The target was a nuclear transport factor 2 family protein from Alphaproteobacteria.

Target sequence: MSESKDAVLRFYEAAASGDPDALAATVHEDFRAEAPPMLPWGGVTEGRDAVIARILPQLAANLNLETLKIASIYGEGEKVFVTLTAETLRGEPVMLGEDWTLRDGKPAAVRVYWFDPRPITDALAD

Starting nanobody sequence, numbered sequentially along the chain: QVQLQESGGGLVQAGGSLRLSCAASGRTDITFSMGWFRQAPGKEREFVATVSRVLQRTVYADFVKGRFTLSRDNAKNMVYLQMNSLKPEDTAVYYCGANPGFSSGVNDEKYDYWGQGTQVTVSS

Modelled complex:
Amino acid sequence: MSESKDAVLRFYEAAASGDPDALAATVHEDFRAEAPPMLPWGGVTEGRDAVIARILPQLAANLNLETLKIASIYGEGEKVFVTLTAETLRGEPVMLGEDWTLRDGKPAAVRVYWFDPRPITDALAD
Amino acid sequence: QVQLQESGGGLVQAGGSLRLSCAASGRTDITFSMGWFRQAPGKEREFVATVSRVLQRTVYADFVKGRFTLSRDNAKNMVYLQMNSLKPEDTAVYYCGANPGFSSGVNDEKYDYWGQGTQVTVSS
């Protein structure tokens, strides 16, 4: 149980460290991310380097990543689900779920769900 | 959701050693960083040390200067603070905290869960 959760937590810990090589080492080279289509970074991004280059800057531009906290983590084997809370740069609370799929004990894909995307989508309409 | 219980405090002479323990129970899988803070009478609570869950990276306050060692046992949900070469100025209530955030937990505002504290008294 904890090996699968720790593999996913390693990604978050590496991302928070600001070390891009450490972060890249936590996932497969063919890593795939899917985000809600109404967000600026929505849709499917294929490849570890593309995810890091496209998705992470968009998250930093829209969320106060210093406020990111784990609320729950479940899973075993090749599946892990994490719920997270954070604030937008305006201080608005958001809640999201991240559905991780592992391959050979290492993250291969994540699908991201937002409980309510309007804190982001409403700011875009401004 | 997370309960923390400190133990191991007490009275010790200067130059002596104590080992503090912090037992976590409940939703221990969200205790990403765990750390120690201390508060002396009339002073603000100050950071002592923190350790991350997976990489077990440690950060120590400058005043520690190698005298304290923080370790974490995830299988037992325990964190230990080995305090050596104790000085009278180390006298304080020591609190264990748990931080569900992923950034470094040197500020007490990052910690959502706290124990009740254990008294450490260092006599000359």

All structures, and whether each replacement helped or harmed binding, were predicted by computation and were not checked experimentally.

## Mutant 1: Ser103Phe

Ser103Phe, in the nanobody's CDR3, left predicted binding essentially unchanged. The serine had formed a hydrogen bond with target Glu66, whereas the phenylalanine rested against target Ala16, Leu65 and Glu66. The added nonpolar contact may have roughly offset the lost polar one. The starting design remained the running best.

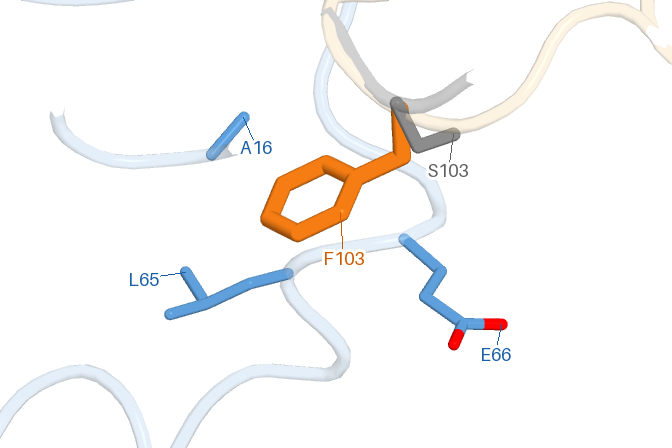
Ser103Phe is shown with the old side chain in gray, the new one in orange, and target Ala16, Leu65 and Glu66 in blue. These views use one predicted model apiece and draw its polar contacts as dashes; a bond that most other predictions lack is treated as absent in the text.

## Mutant 2: Arg27Ser

The CDR1 replacement Arg27Ser was predicted to be neutral and was not retained. The arginine had only grazed the target from Ala71 to Tyr74, and the serine made no lasting contact. Shortening so loosely engaged a side chain apparently cost little.

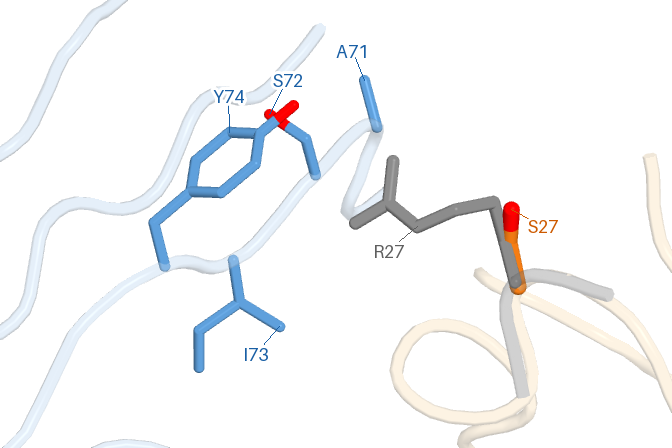
Arg27Ser is shown with target Ala71, Ser72, Ile73 and Tyr74.

## Mutant 3: Phe32Trp

With Phe32Trp in CDR1, the mutant underperformed the running best in silico. The phenylalanine had lain against Leu9 and Glu13 on a target helix, and the tryptophan kept only the Glu13 contact. Although binder Ser103 gained packing against target Glu66, the larger ring probably fitted less well beside the target leucine. Phe32 was kept.

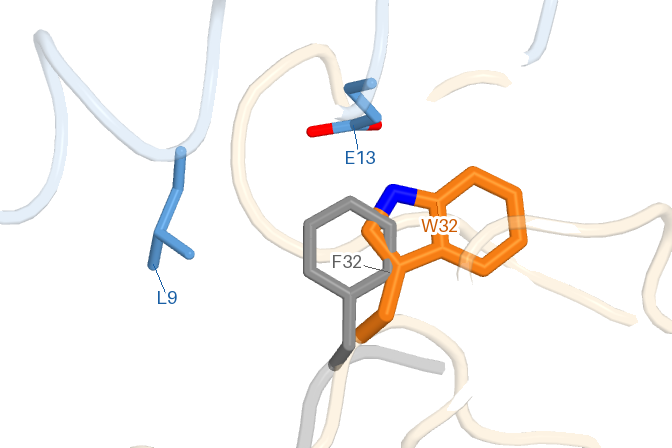
Phe32Trp is shown with target Leu9 and Glu13.

## Mutant 4: Arg27Tyr

Arg27Tyr, in CDR1, came out ahead in the prediction, and this mutant became the running best. Where the arginine had skimmed a target strand, the tyrosine settled against its Ser72 and hydrogen-bonded to the backbone of Ile73. A rigid ring tipped with a hydroxyl plausibly suited a strand offering both a packing surface and a free backbone group. Elsewhere, binder Phe102 reached target Leu9, and the hydrogen bond from binder Ser103 moved from the side chain of target Glu66 to its backbone.

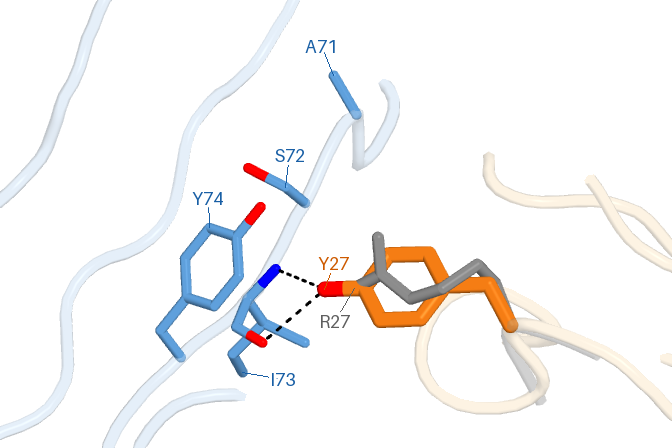
Arg27Tyr is shown with the target segment from Ala71 to Tyr74.

## Mutant 5: Asp112Arg

The CDR3 replacement Asp112Arg reduced predicted binding and was discarded. The aspartate had formed a salt bridge with target Lys69, and the arginine instead put a positive charge near that lysine. Turning attraction into repulsion was the likely cause, and a new backbone hydrogen bond between binder Phe102 and target Leu68 did not compensate.

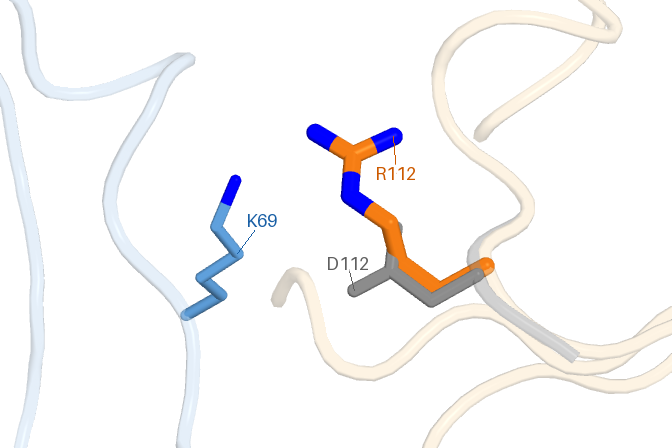
Asp112Arg is shown with target Lys69.

## Mutant 6: Leu55Glu and Phe102Ile

Leu55Glu in CDR2 and Phe102Ile in CDR3 together improved predicted binding, and both entered the running best. The glutamate preserved the leucine's packing and backbone hydrogen bond with target Glu13, while also lying against target Arg10 and forming a salt bridge with it. The isoleucine gave up the phenylalanine's contacts with target Leu9 and Leu84, kept those with Tyr12, Leu68 and Ile70, and made a backbone hydrogen bond to Leu68.

Binder Phe32 also gained contact with target Tyr12, and binder Arg53 and Val54 made new contacts with target Glu13, while binder Asp29 parted from target Ile73. Either the charge pairing or the more compact hydrophobic side chain could have helped, but their contributions were not separated.

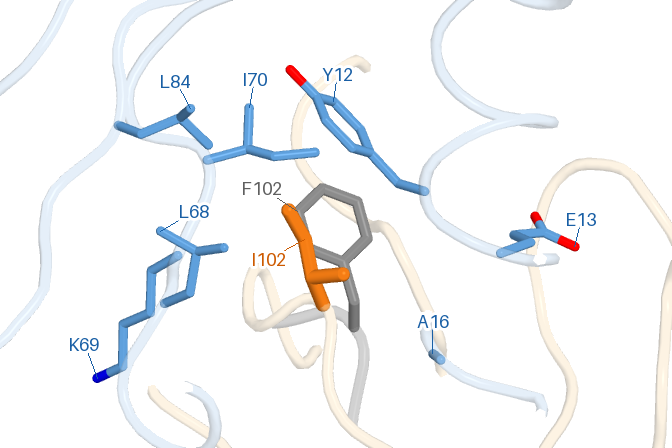
Phe102Ile is shown with target residues including Tyr12, Leu68, Ile70 and Leu84.

## Mutant 7: Ile30Phe and Pro100Trp

The combination of Ile30Phe in CDR1 and Pro100Trp in CDR3 was strongly disfavored by the calculation, and neither was kept. Binder residue 30 shifted from target Ile70 to Ile73. The tryptophan retained the proline's backbone hydrogen bond with target Ile70 but lost its packing against Lys69. Binder Tyr27 also left the strand, and the salt bridge from binder Asp29 to target Lys5 broke, although binder Arg57 gained contact with target Ser17. The added bulk may have displaced CDR1.

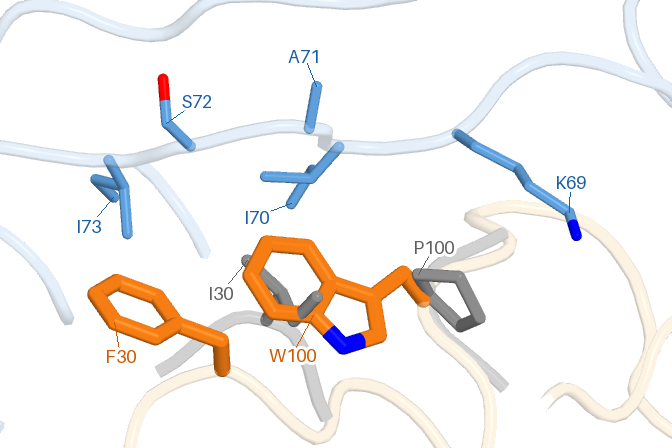
Pro100Trp and Ile30Phe are shown with the target segment from Lys69 to Ile73.

## Mutant 8: Pro100Leu

Pro100Leu, made alone in CDR3, was predicted to be deleterious. The backbone hydrogen bond with target Ile70 survived, but contact with target Lys69 disappeared, while binder Ile30 gained contact with target Ser72. Because leucine is also nonpolar, the result suggested that the proline's compact ring, or its restraint of the loop, mattered more than hydrophobicity. The proline stayed.

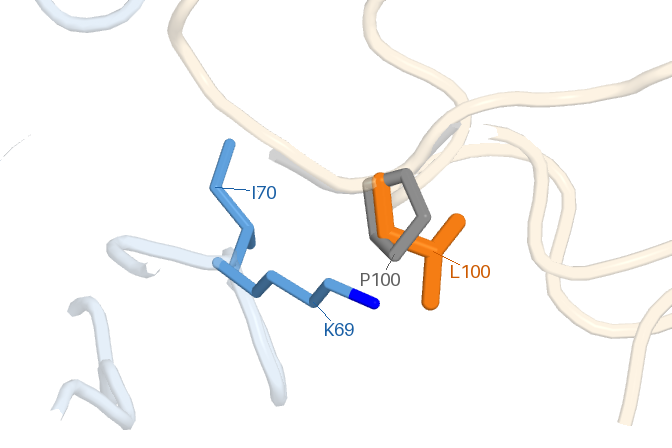
Pro100Leu is shown with target Lys69 and Ile70.

## Mutant 9: Arg53Tyr and Pro100Ser

The mutant carrying Arg53Tyr in CDR2 and Pro100Ser in CDR3 came out far behind in the prediction and was dropped. The tyrosine kept the arginine's contacts with target Met1 and Glu13 and added Leu9. The serine gained a further hydrogen bond to the backbone of target Ile70 but lost the proline's contact with Lys69. Binder Phe32, Val54 and Glu55 also lost packing against target Tyr12, Asp6 and Arg10, respectively. Removing the proline probably contributed, although the tyrosine's share remained unknown.

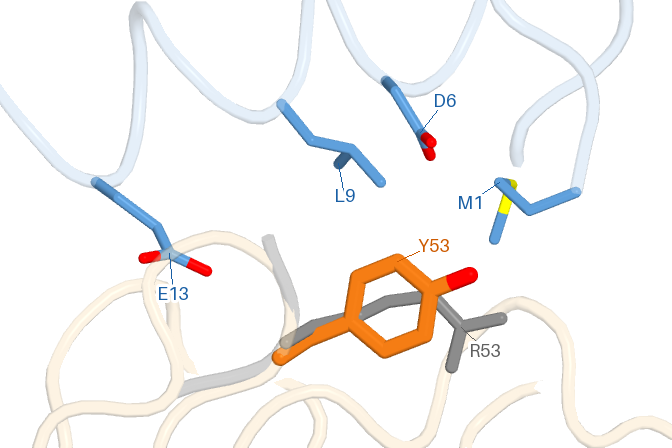
Arg53Tyr is shown with target Met1, Asp6, Leu9 and Glu13.

## Mutant 10: Tyr27Gln and Gln56Ala

Tyr27Gln in CDR1, paired with Gln56Ala in CDR2, underperformed in silico and was not carried forward. Neither new residue made a persistent contact. Binder Gln56 had merely brushed target Glu13, so losing the tyrosine's hold on target Ser72 and Ile73 seemed the likelier cause. Binder Asp29 and Ile30 picked up contacts along that strand, while binder Val54 and Glu55 lost packing against target Asp6 and Arg10.

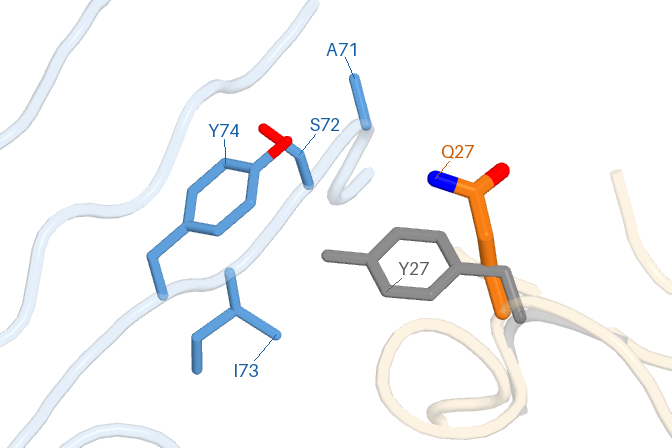
Tyr27Gln is shown with target Ala71, Ser72, Ile73 and Tyr74.

## Mutant 11: Ile102Tyr and Ser103Lys

The adjacent CDR3 replacements Ile102Tyr and Ser103Lys reduced predicted binding, and both were discarded. The tyrosine reached target Ala15, Ala16 and Leu65 but lost the isoleucine's contact with Ile70. The lysine formed a salt bridge with target Glu66, replacing the serine's packing there and its hydrogen bond to the backbone. Losing Ile70 or placing a charge beside a nonpolar patch may have outweighed these gains, but the contacts did not settle the cause.

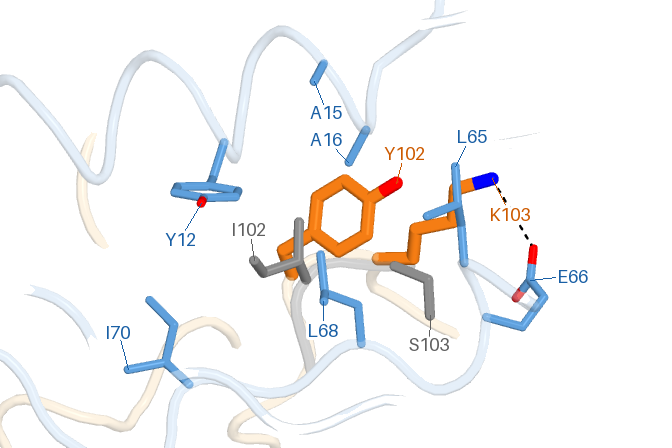
Ile102Tyr and Ser103Lys are shown with target residues including Tyr12, Leu65, Glu66 and Ile70.

## Mutant 12: Arg57Thr

Arg57Thr, in CDR2, was about neutral in the calculation, so the running best stood. The arginine had made only glancing contact with target Glu13, Ala14 and Ser17, and the threonine had no stable partner. Binder Asp29 regained contact with target Ile73 without evident benefit. Position 57 appeared to be peripheral.

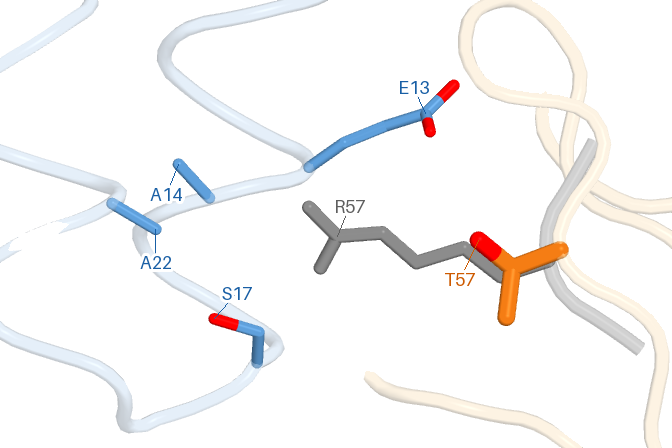
Arg57Thr is shown with target Glu13, Ala14, Ser17 and Ala22.

## Mutant 13: Ile102Asn

The CDR3 replacement Ile102Asn was predicted to be strongly deleterious and was not kept. The asparagine touched target Tyr12 and Ala16, but lost the isoleucine's packing against target Leu68 and Ile70 and the backbone hydrogen bond to Leu68. Since the two side chains are broadly similar in size, the penalty probably reflected placing a polar amide in a hydrophobic site.

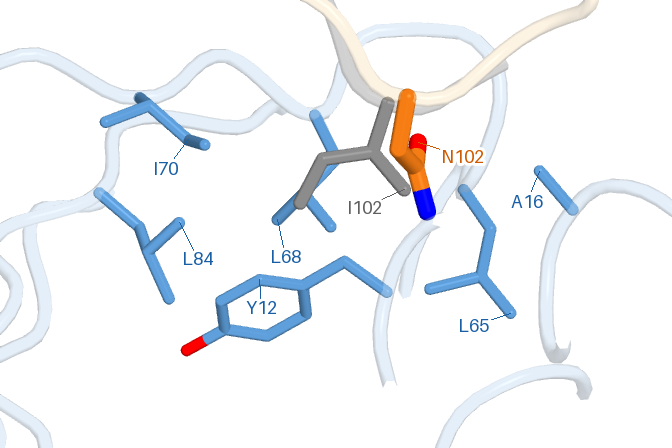
Ile102Asn is shown with target residues including Tyr12, Ala16, Leu68 and Ile70.

## Mutant 14: Phe32Tyr

With Phe32Tyr in CDR1, predicted binding was greatly reduced, and the phenylalanine stayed. The tyrosine remained against target Leu9, Glu13 and Ile70 and added a hydrogen bond to Glu13, but lost contact with Tyr12. Binder Arg53 lost its backbone hydrogen bond to target Glu13, and binder Glu55 its packing against target Arg10, while binder Asp29 gained contact with target Ile73. Taken with Phe32Trp, this suggested a closely fitted site where even an added hydroxyl disturbed neighboring interactions.

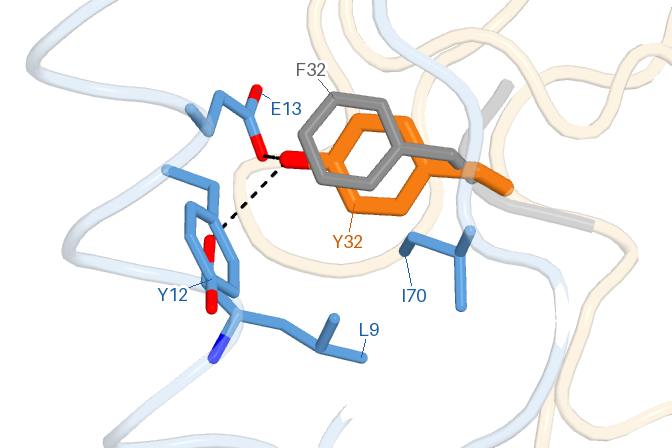
Phe32Tyr is shown with target Leu9, Tyr12, Glu13 and Ile70.

## Mutant 15: Ser103Phe

Ser103Phe, repeated in CDR3 of the running best, was favored by the calculation and carried forward. The serine's contacts with target Glu66 gave way to packing against target Ala15, Ala16, Leu65 and Leu68. Covering this nonpolar patch apparently outweighed the loss of the salt bridge and hydrogen bond from binder Lys110 to target Glu66.

The same replacement had been neutral in the starting design, where the ring did not engage target Ala15 or Leu68. The neighboring Phe102Ile may have made room for it, although the two backgrounds also differed at positions 27 and 55.

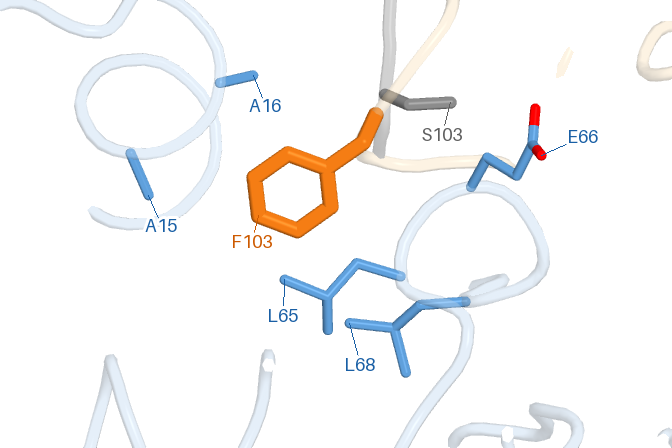
Ser103Phe is shown with target Ala15, Ala16, Leu65, Glu66 and Leu68.

## Mutant 16: Lys110Thr

Lys110Thr, in CDR3, left predicted binding about the same and was not adopted. The lysine had leaned against target Glu66, whereas the threonine only grazed target Glu66 and Lys69. With its salt bridge already gone, the lysine presumably had little left to contribute.

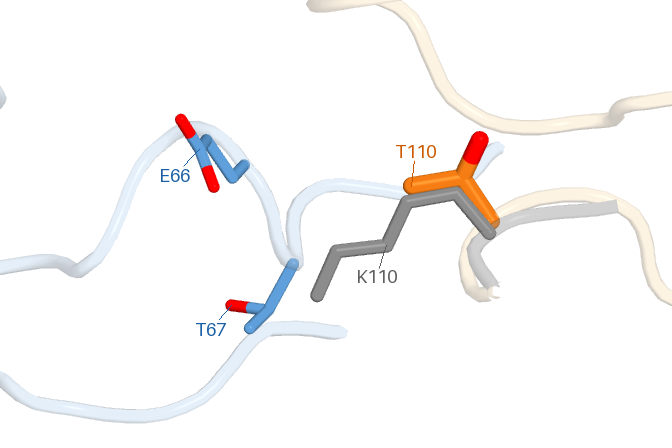
Lys110Thr is shown with target Glu66 and Thr67.

## Mutant 17: Tyr27Thr and Val54Asn

The mutant combining Tyr27Thr in CDR1 with Val54Asn in CDR2 underperformed in silico by a wide margin and was discarded. The threonine lost the tyrosine's contacts with target Ser72 and Ile73. The asparagine held on to target Glu13 but gave up the valine's packing against Asp6, Leu9 and Arg10. Binder Ser52 also released target Glu13, and binder Arg53 moved from target Met1 to Leu9 and a salt bridge with Asp6. Loosening the fit to both strand and helix could explain the large effect, though neither replacement was tested alone.

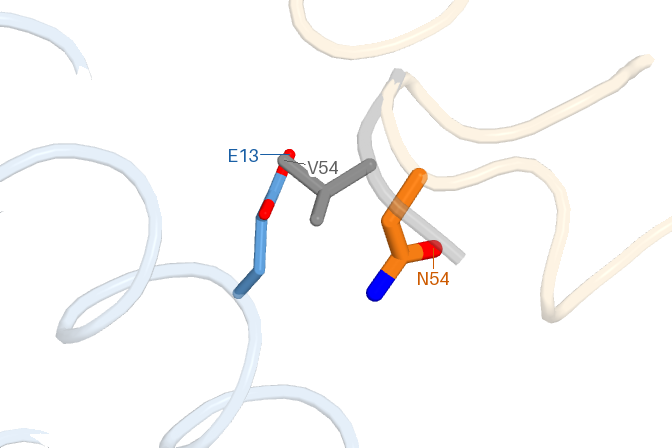
Val54Asn is shown with target Glu13, with the old binder superimposed on the new pose.

## The final design and the target's preferences

The best design overall was mutant 15, which carried Arg27Tyr, Leu55Glu, Phe102Ile and Ser103Phe. It far outperformed the starting nanobody in silico, and its interface was predicted with confidence.

Final sequence: QVQLQESGGGLVQAGGSLRLSCAASGYTDITFSMGWFRQAPGKEREFVATVSRVEQRTVYADFVKGRFTLSRDNAKNMVYLQMNSLKPEDTAVYYCGANPGIFSGVNDEKYDYWGQGTQVTVSS

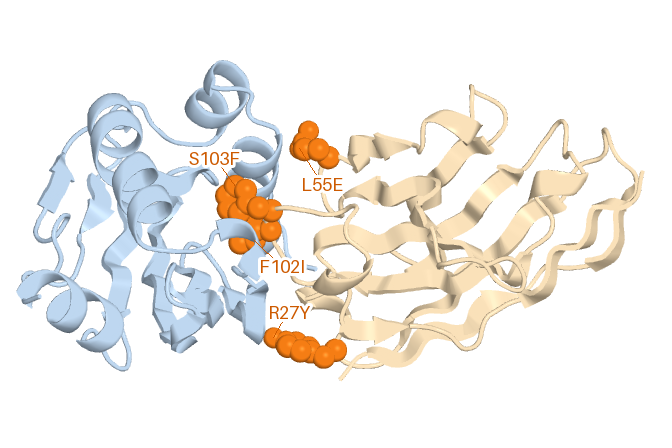
The final complex is shown with the target in pale blue, the binder in pale orange, and the side chains that differ from the start as orange spheres.

The predictions favored a binder that engaged both the target helix around Leu9 and Glu13 and the strand from Lys69 to Ile73. Against the helix, they favored phenylalanine at binder position 32, a compact nonpolar valine at 54, and CDR2 hydrogen bonds to target Glu13, with glutamate at 55 facing target Arg10. The evidence for positions 54 and 55 came only from paired replacements. Along the strand, they favored tyrosine at binder position 27, proline at 100, and a negative charge at 112 opposite target Lys69. The nonpolar surface around target Tyr12, Ala16, Leu65, Leu68 and Ile70 was best served by isoleucine at binder position 102 together with phenylalanine at 103.

Binder positions 57 and 110 tolerated threonine and seemed to matter little. The changes to avoid, according to the calculation, were enlarging Phe32 or giving it a hydroxyl, replacing Pro100, reversing the charge at 112, and putting a polar amide at 102. In these models, an extra hydrogen bond or salt bridge was no assurance of better predicted binding when it came at the expense of existing packing.